The target is a YheC/YheD family protein from Paenibacillaceae.

Target sequence: MNQPRVSISARRRQRRSNKMLKTSILTGNSFIRAHIPTTRLMTQASLLRMLNLYGMVYIKPKHGSLGRGVIRISKQGTHYTSHAGFRKTTYTSFRALYAAILRRTKRESYIVQRGIRSLRYEGNVYDFRVVVQRSPRGNFEVTGIAARISQDGRVVSNGGGGGAVGGVSDLLTPHQRRIAIPRITKLSLAVMRQVRKYWPSLNEIGLDIALDYDLKPWILEYNTRPDHRMFVLLDERQILARIVHYGARYGRRYRLSLHRR

Starting nanobody, numbered sequentially along the chain: EVQLVESGGGVVQPGGSLRLSCAASGFSISIFTLYWYRQAAGIERELIASIRPADRTKYADSVKGRFTISRDNSENTMYLQMNSLRAEDTGLYYCVKEPEYNSATVEDPLVWGQGTLVTVSS

Predicted structure:
Amino acid sequence: MNQPRVSISARRRQRRSNKMLKTSILTGNSFIRAHIPTTRLMTQASLLRMLNLYGMVYIKPKHGSLGRGVIRISKQGTHYTSHAGFRKTTYTSFRALYAAILRRTKRESYIVQRGIRSLRYEGNVYDFRVVVQRSPRGNFEVTGIAARISQDGRVVSNGGGGGAVGGVSDLLTPHQRRIAIPRITKLSLAVMRQVRKYWPSLNEIGLDIALDYDLKPWILEYNTRPDHRMFVLLDERQILARIVHYGARYGRRYRLSLHRR
Amino acid sequence: EVQLVESGGGVVQPGGSLRLSCAASGFSISIFTLYWYRQAAGIERELIASIRPADRTKYADSVKGRFTISRDNSENTMYLQMNSLRAEDTGLYYCVKEPEYNSATVEDPLVWGQGTLVTVSS
Repeated sequence: MNQPRVSISARRRQRRSNKMLKTSILTGNSFIRAHIPTTRLMTQASLLRMLNLYGMVYIKPKHGSLGRGVIRISKQGTHYTSHAGFRKTTYTSFRALYAAILRRTKRESYIVQRGIRSLRYEGNVYDFRVVVQRSPRGNFEVTGIAARISQDGRVVSNGGGGGAVGGVSDLLTPHQRRIAIPRITKLSLAVMRQVRKYWPSLNEIGLDIALDYDLKPWILEYNTRPDHRMFVLLDERQILARIVHYGARYGRRYRLSLHRR
Repeated sequence: EVQLVESGGGVVQPGGSLRLSCAASGFSISIFTLYWYRQAAGIERELIASIRPADRTKYADSVKGRFTISRDNSENTMYLQMNSLRAEDTGLYYCVKEPEYNSATVEDPLVWGQGTLVTVSS
């Protein structure tokens, strides 16, 4: 008698990519909740309400990664502007904006998230990829932080659409680092503890964290299978070496090559 | 679309100076790490200088103290000032842009210029 095969990993992987589910997991902790930009399932009503309340929002596929399908939308008076990649379009009414959004998003569910006014470098918005890993001792540590700097004219909420990589010391002064790094670390470790209540076998997580002008960290997204390739681009080679070393202790091998010459 | 065009190479006496330029188009140099490489005949390309965000610079030992990398973000141009030139500095000099961090394509992520020739001879 043949036993049925059960594909638990595919179902868990799909649930891990669900942005609404991922956000709801975090909001169960009040400290973490205070660092999450307001996020709703996108409908015509929720998009309009959030644009009226915050002035700028991001819409993203409910399931997805790597900044795919991210659109920034802003309101200025009665006009609305959408930014997708390098394409900027202005609409004179909300109805015209939403019709265009429906054509672009078709059969895919989207979320809408409050836009955070992030720190800038040379006029470009940047945020941070933060890596939390199980250490060789079994506790969790922040093992890597890298800045993601958006290129002029390109808009993404979490830097996943491309741009340059910078070290923390390139983008933050020593004073800013003394304030911001402990805050990012505390928040990131709290997120890992919270997420592991639902996925207890996780050994690593990647967080996308924006800093506002008060150096408050905001969680834009987290990924349970983070891509570490951007750390190849950091001048501080010891950061990538540590990530790889920790990953090897729990059996992970990473594909990290970005260039061939 | 992304292009790097080097200029300023030429023939110079030992002890002389040259200034190389790298005009960039299709991207803003202000946020990326940029490099100068050189290649002498029959030798592998050598990374000789880099400039990264906050204008932090690094140099190969072979050129340290003699070469200075810089950039002018308003002109979207990188420079290499080469002083106290020696015969062993002869070669093709390339301007190079680091890749974007999330390129998912199979094309080469580094962008190279065509090179400019520097010849140091008496």

Every structure and binding outcome here is computed rather than measured.

What does F32W, in CDR1, do to the starting nanobody? It is predicted to improve binding, and this candidate becomes the parent, the design that receives further substitutions. Like the phenylalanine, Trp32 lies against target Gln151, Gly163 and Ala164, and its larger ring may cover these mostly small residues more fully. Binder Arg52 and Lys58 also gain hydrogen bonds to the backbone of target Leu234 and Asp235, respectively.

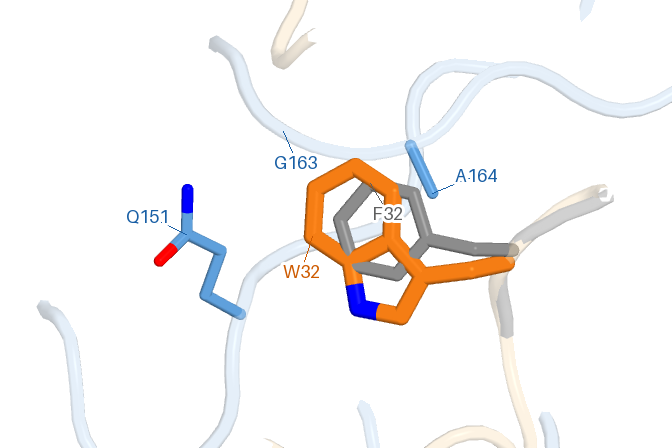
F32W, with the old side chain in gray, the new one in orange, and target Gln151, Gly163 and Ala164 in blue. Throughout, dashed lines are the polar contacts of just the one model drawn; some don't hold up in repeat predictions, and the text doesn't count them.

How does a tryptophan fare in CDR3, as V106W? Predicted binding is essentially unchanged, so the parent stays. Binder Val106 touches target Arg229 and Leu258, and tryptophan keeps both while reaching Leu233. The added hydrophobic contact brings no evident benefit.

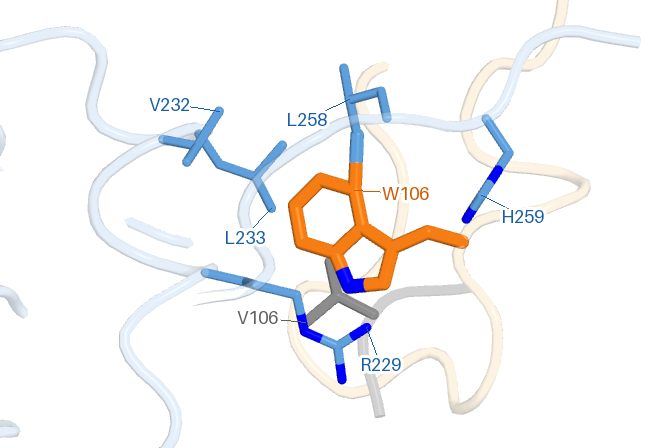
V106W near target Arg229, Leu233 and Leu258, with the old binder overlaid on the new pose.

What follows from K58F/E98Y, which puts aromatic rings in CDR2 and CDR3? The pair is predicted to impair binding and is dropped. Binder Lys58 forms a salt bridge with target Asp235 and hydrogen-bonds to its backbone, whereas phenylalanine finds no lasting partner. Binder Tyr98 trades the glutamate's hydrogen bond to the backbone of target Val165 for contact with Leu233. Losing polar interactions is a plausible cause, though neither substitution is tested alone.

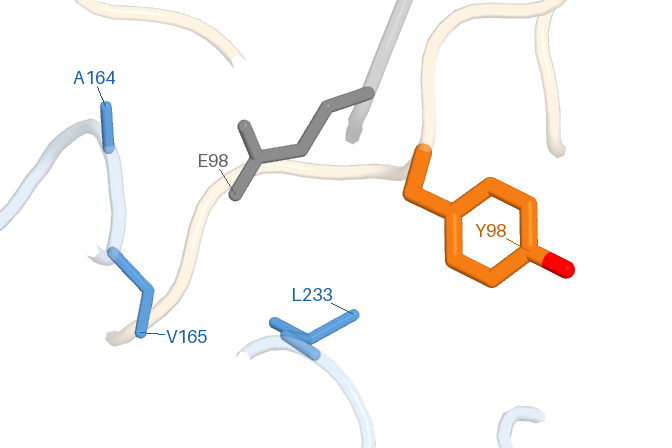
E98Y with target Ala164, Val165 and Leu233.

Does R52K, which keeps the positive charge in CDR2, make a difference? Yes, it is predicted to diminish binding, and arginine stays. Binder Arg52 forms salt bridges with target Asp170 and Glu236 and a hydrogen bond to the backbone of Leu234. Lysine merely rests against target Asp235. Arginine's broad guanidinium group can probably engage several partners in a way that a single amino group cannot.

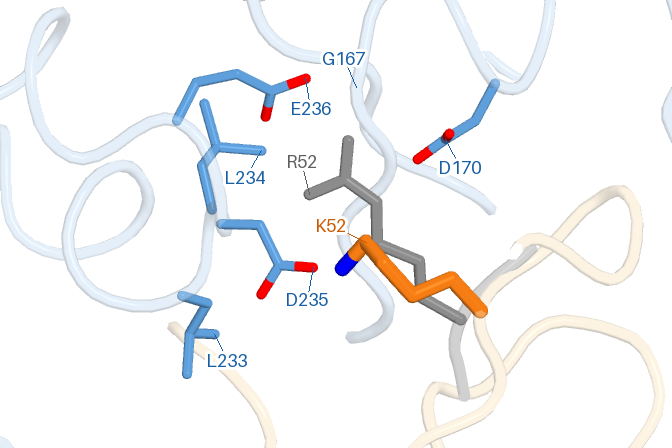
R52K among target Asp170, Leu234, Asp235 and Glu236.

What happens when S103E adds a negative charge to CDR3? The candidate is predicted to bind about as well as the parent and is not kept. Binder Ser103 only grazes target Arg148 and Asp227. Glutamate gains a salt bridge with target Arg129 and a backbone hydrogen bond to Arg229, but also sits against the negatively charged Asp227. Attraction and repulsion may cancel.

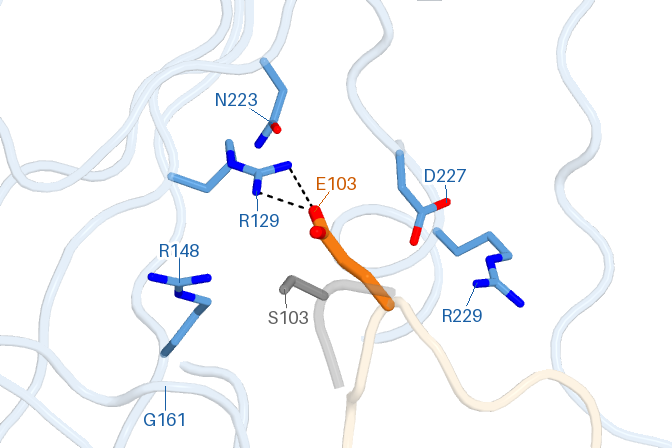
S103E with target Arg129, Arg148, Asp227 and Arg229.

How does P99M, a flexible side chain in place of a CDR3 proline, compare? It leaves predicted binding about level, and the parent keeps Pro99. Proline touches target Leu233, while methionine extends to Leu258 and Arg260 as well. The cost of ordering a more flexible residue may offset that wider reach.

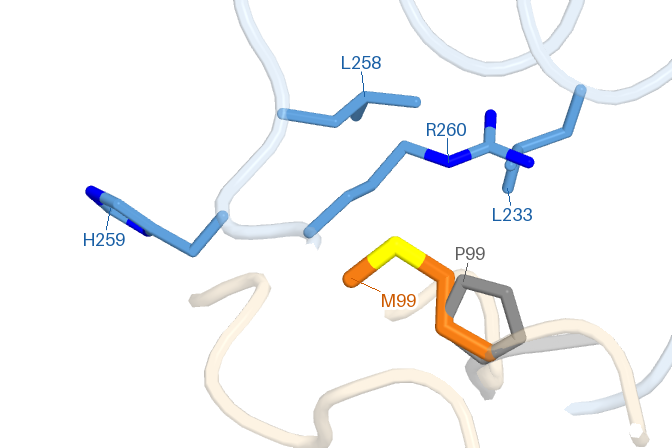
P99M beside target Leu233, Leu258 and Arg260.

What is the effect of I31Y in CDR1? This substitution is predicted to impair binding and is set aside. Binder Ile31 nestles among target Tyr121, Asn124, Ile149 and Ala164. Tyrosine retains these neighbors, adds Gln151 and hydrogen-bonds to Asp152, so the contacts do not explain the result. A longer set of interactions need not mean a better fit.

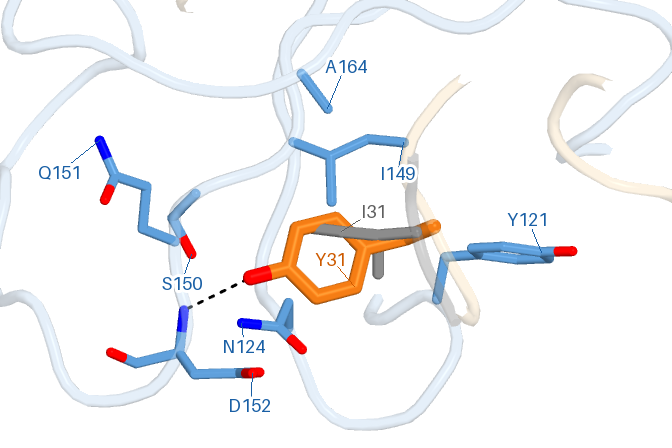
I31Y among target Tyr121, Asn124, Ile149, Gln151, Asp152 and Ala164.

Where does E98Q/V106L, a conservative pair in CDR3, lead? Together the substitutions are predicted to boost binding, giving a new parent. Binder Gln98 keeps the hydrogen bond to the backbone of target Val165, adds one to that of Leu233, and lies against both residues. Binder Leu106 touches target Arg229 and Leu258, just as valine does. An amide can donate hydrogen bonds and may suit exposed backbone better than a carboxylate, but the gain cannot be assigned to either substitution alone.

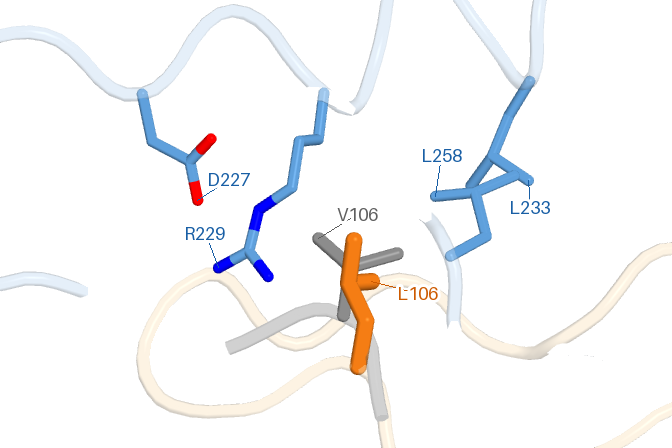
V106L with target Asp227, Arg229, Leu233 and Leu258.

What comes of removing a methyl group from CDR2 with A54G? Little changes in predicted binding, so alanine remains. Glycine gives up alanine's contact with target Asp170 but preserves the backbone hydrogen bond to target Tyr121, suggesting that the methyl group contributes little.

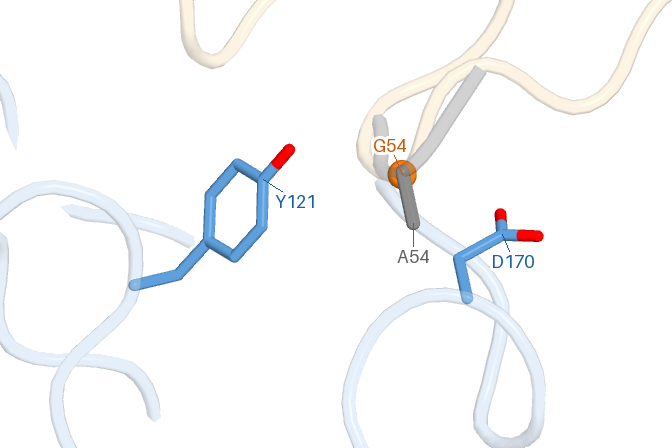
A54G near target Tyr121 and Asp170.

How does the parent respond to W32S in CDR1? The substitution is predicted to diminish binding sharply and is discarded. Tryptophan covers target Gln151, Gly163 and Ala164, while serine holds no stable contact. Nearby, binder Ser30 loses touch with target Glu122, and binder Ile31 with target Ala164. With tryptophan also ahead of phenylalanine, this patch appears to reward a broad aromatic surface.

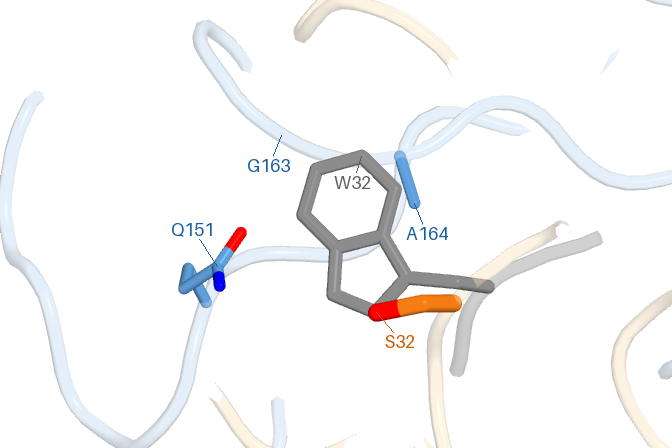
W32S with target Gln151, Gly163 and Ala164.

What about I31Q/L110D, which places polar side chains in CDR1 and CDR3? This candidate is predicted to impair binding severely, and the parent stands. In the parent, Ile31 sits in the patch around target Tyr121 and Ile149, and binder Leu110 leans on target Arg260. The candidate cannot be placed reliably on the target, so its contacts are unknown. Lost hydrophobic packing at either position, or both, could be responsible.

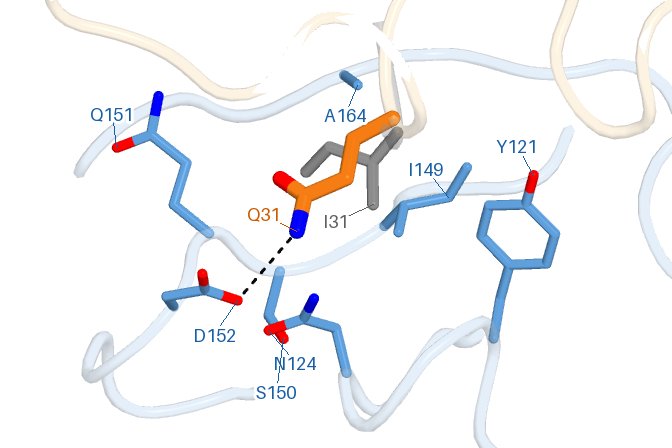
I31Q with target Tyr121, Asn124, Ile149 and Ala164.

What does E100P do in CDR3? Proline is predicted to improve binding and is carried forward. Binder Glu100 has a hydrogen bond to target Gln151 and a salt bridge with Arg154, and proline exchanges both for contact with Gly162. Binder Tyr101 and Asn102 also settle against target Gly163 and Gly162, respectively. A stiffer CDR3 may fit this glycine-rich loop closely enough to outweigh the lost polar bonds.

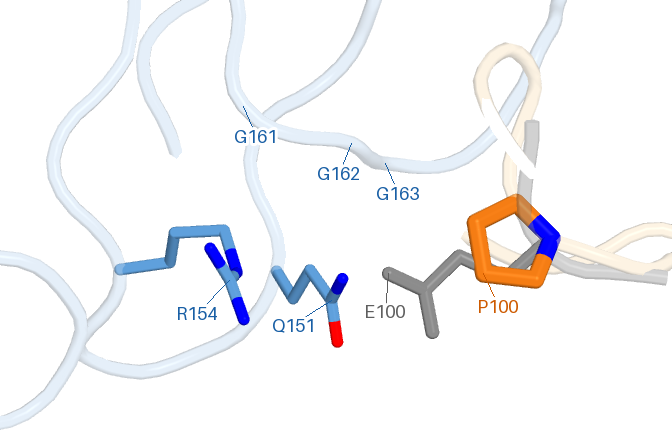
E100P near target Gln151, Arg154, Gly162 and Gly163.

How does a longer CDR2 side chain, A54M, fare? It is predicted to diminish binding, so Ala54 stays. Methionine keeps the backbone hydrogen bond to target Tyr121 and the contact with Asp170, and adds packing against Tyr121 and Leu171. Meanwhile, binder Gln98 loses its hydrogen bond to the backbone of target Leu233. Since glycine is tolerated here, extra bulk may be shifting the interface unfavorably.

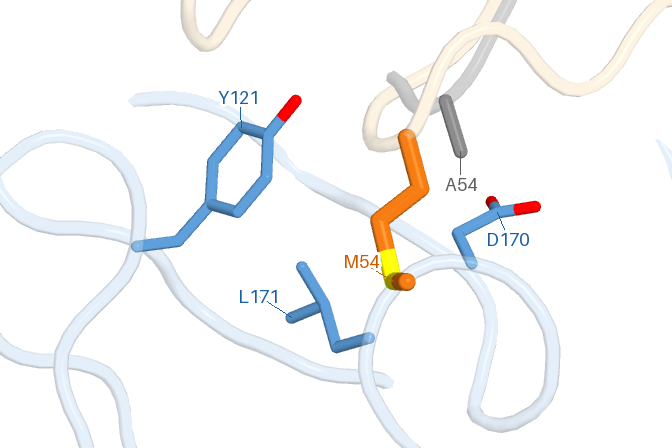
A54M beside target Tyr121, Asp170 and Leu171.

What results from P109N in CDR3? Asparagine is predicted to boost binding and is kept. Binder Pro109 only brushes target His259, and Asn109 has no steady partner. Elsewhere, binder Ser103 and Ala104 gain backbone hydrogen bonds to target Arg229, and binder Glu107 meets target His259, although binder Gln98 loses its bond to target Val165. The benefit seems indirect, perhaps because removing this proline lets the loop rearrange.

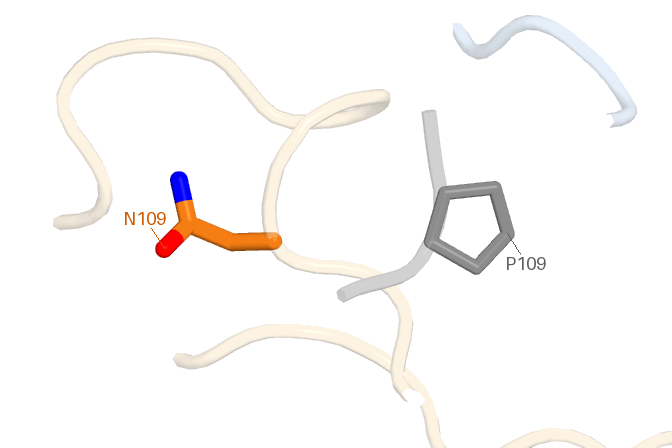
P109N, with the old binder overlaid on the new pose and no target residue near enough to draw.

The best design overall carries F32W/E98Q/E100P/V106L/P109N, a combination predicted to improve binding greatly over the starting nanobody.

Final sequence: EVQLVESGGGVVQPGGSLRLSCAASGFSISIWTLYWYRQAAGIERELIASIRPADRTKYADSVKGRFTISRDNSENTMYLQMNSLRAEDTGLYYCVKQPPYNSATLEDNLVWGQGTLVTVSS

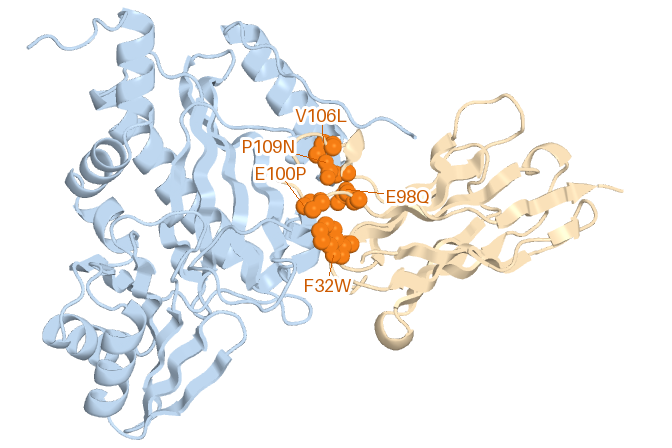
The final complex, with the target in pale blue, the binder in pale orange and the substituted side chains as orange spheres.

What, then, does this target want from a binder? In CDR1, the predictions favor a large aromatic residue, Trp32, over target Gln151, Gly163 and Ala164, and the aliphatic Ile31 against target Tyr121 and Ile149. In CDR2, they favor a small residue at position 54 and positive charge facing target Asp170, Asp235 and Glu236, specifically arginine at 52, alongside the retained Arg56 and Lys58. In CDR3, they favor Gln98 and Leu106 together near target Leu233, Pro100 beside Tyr101 on the target's glycine-rich loop, and asparagine over proline at 109.

The predictions argue against serine at binder position 32, tyrosine at 31, lysine at 52 and methionine at 54, as well as the pairs K58F/E98Y and I31Q/L110D. Enlarging a side chain to gain contacts, as in P99M, S103E or V106W, is not enough by itself to improve predicted binding.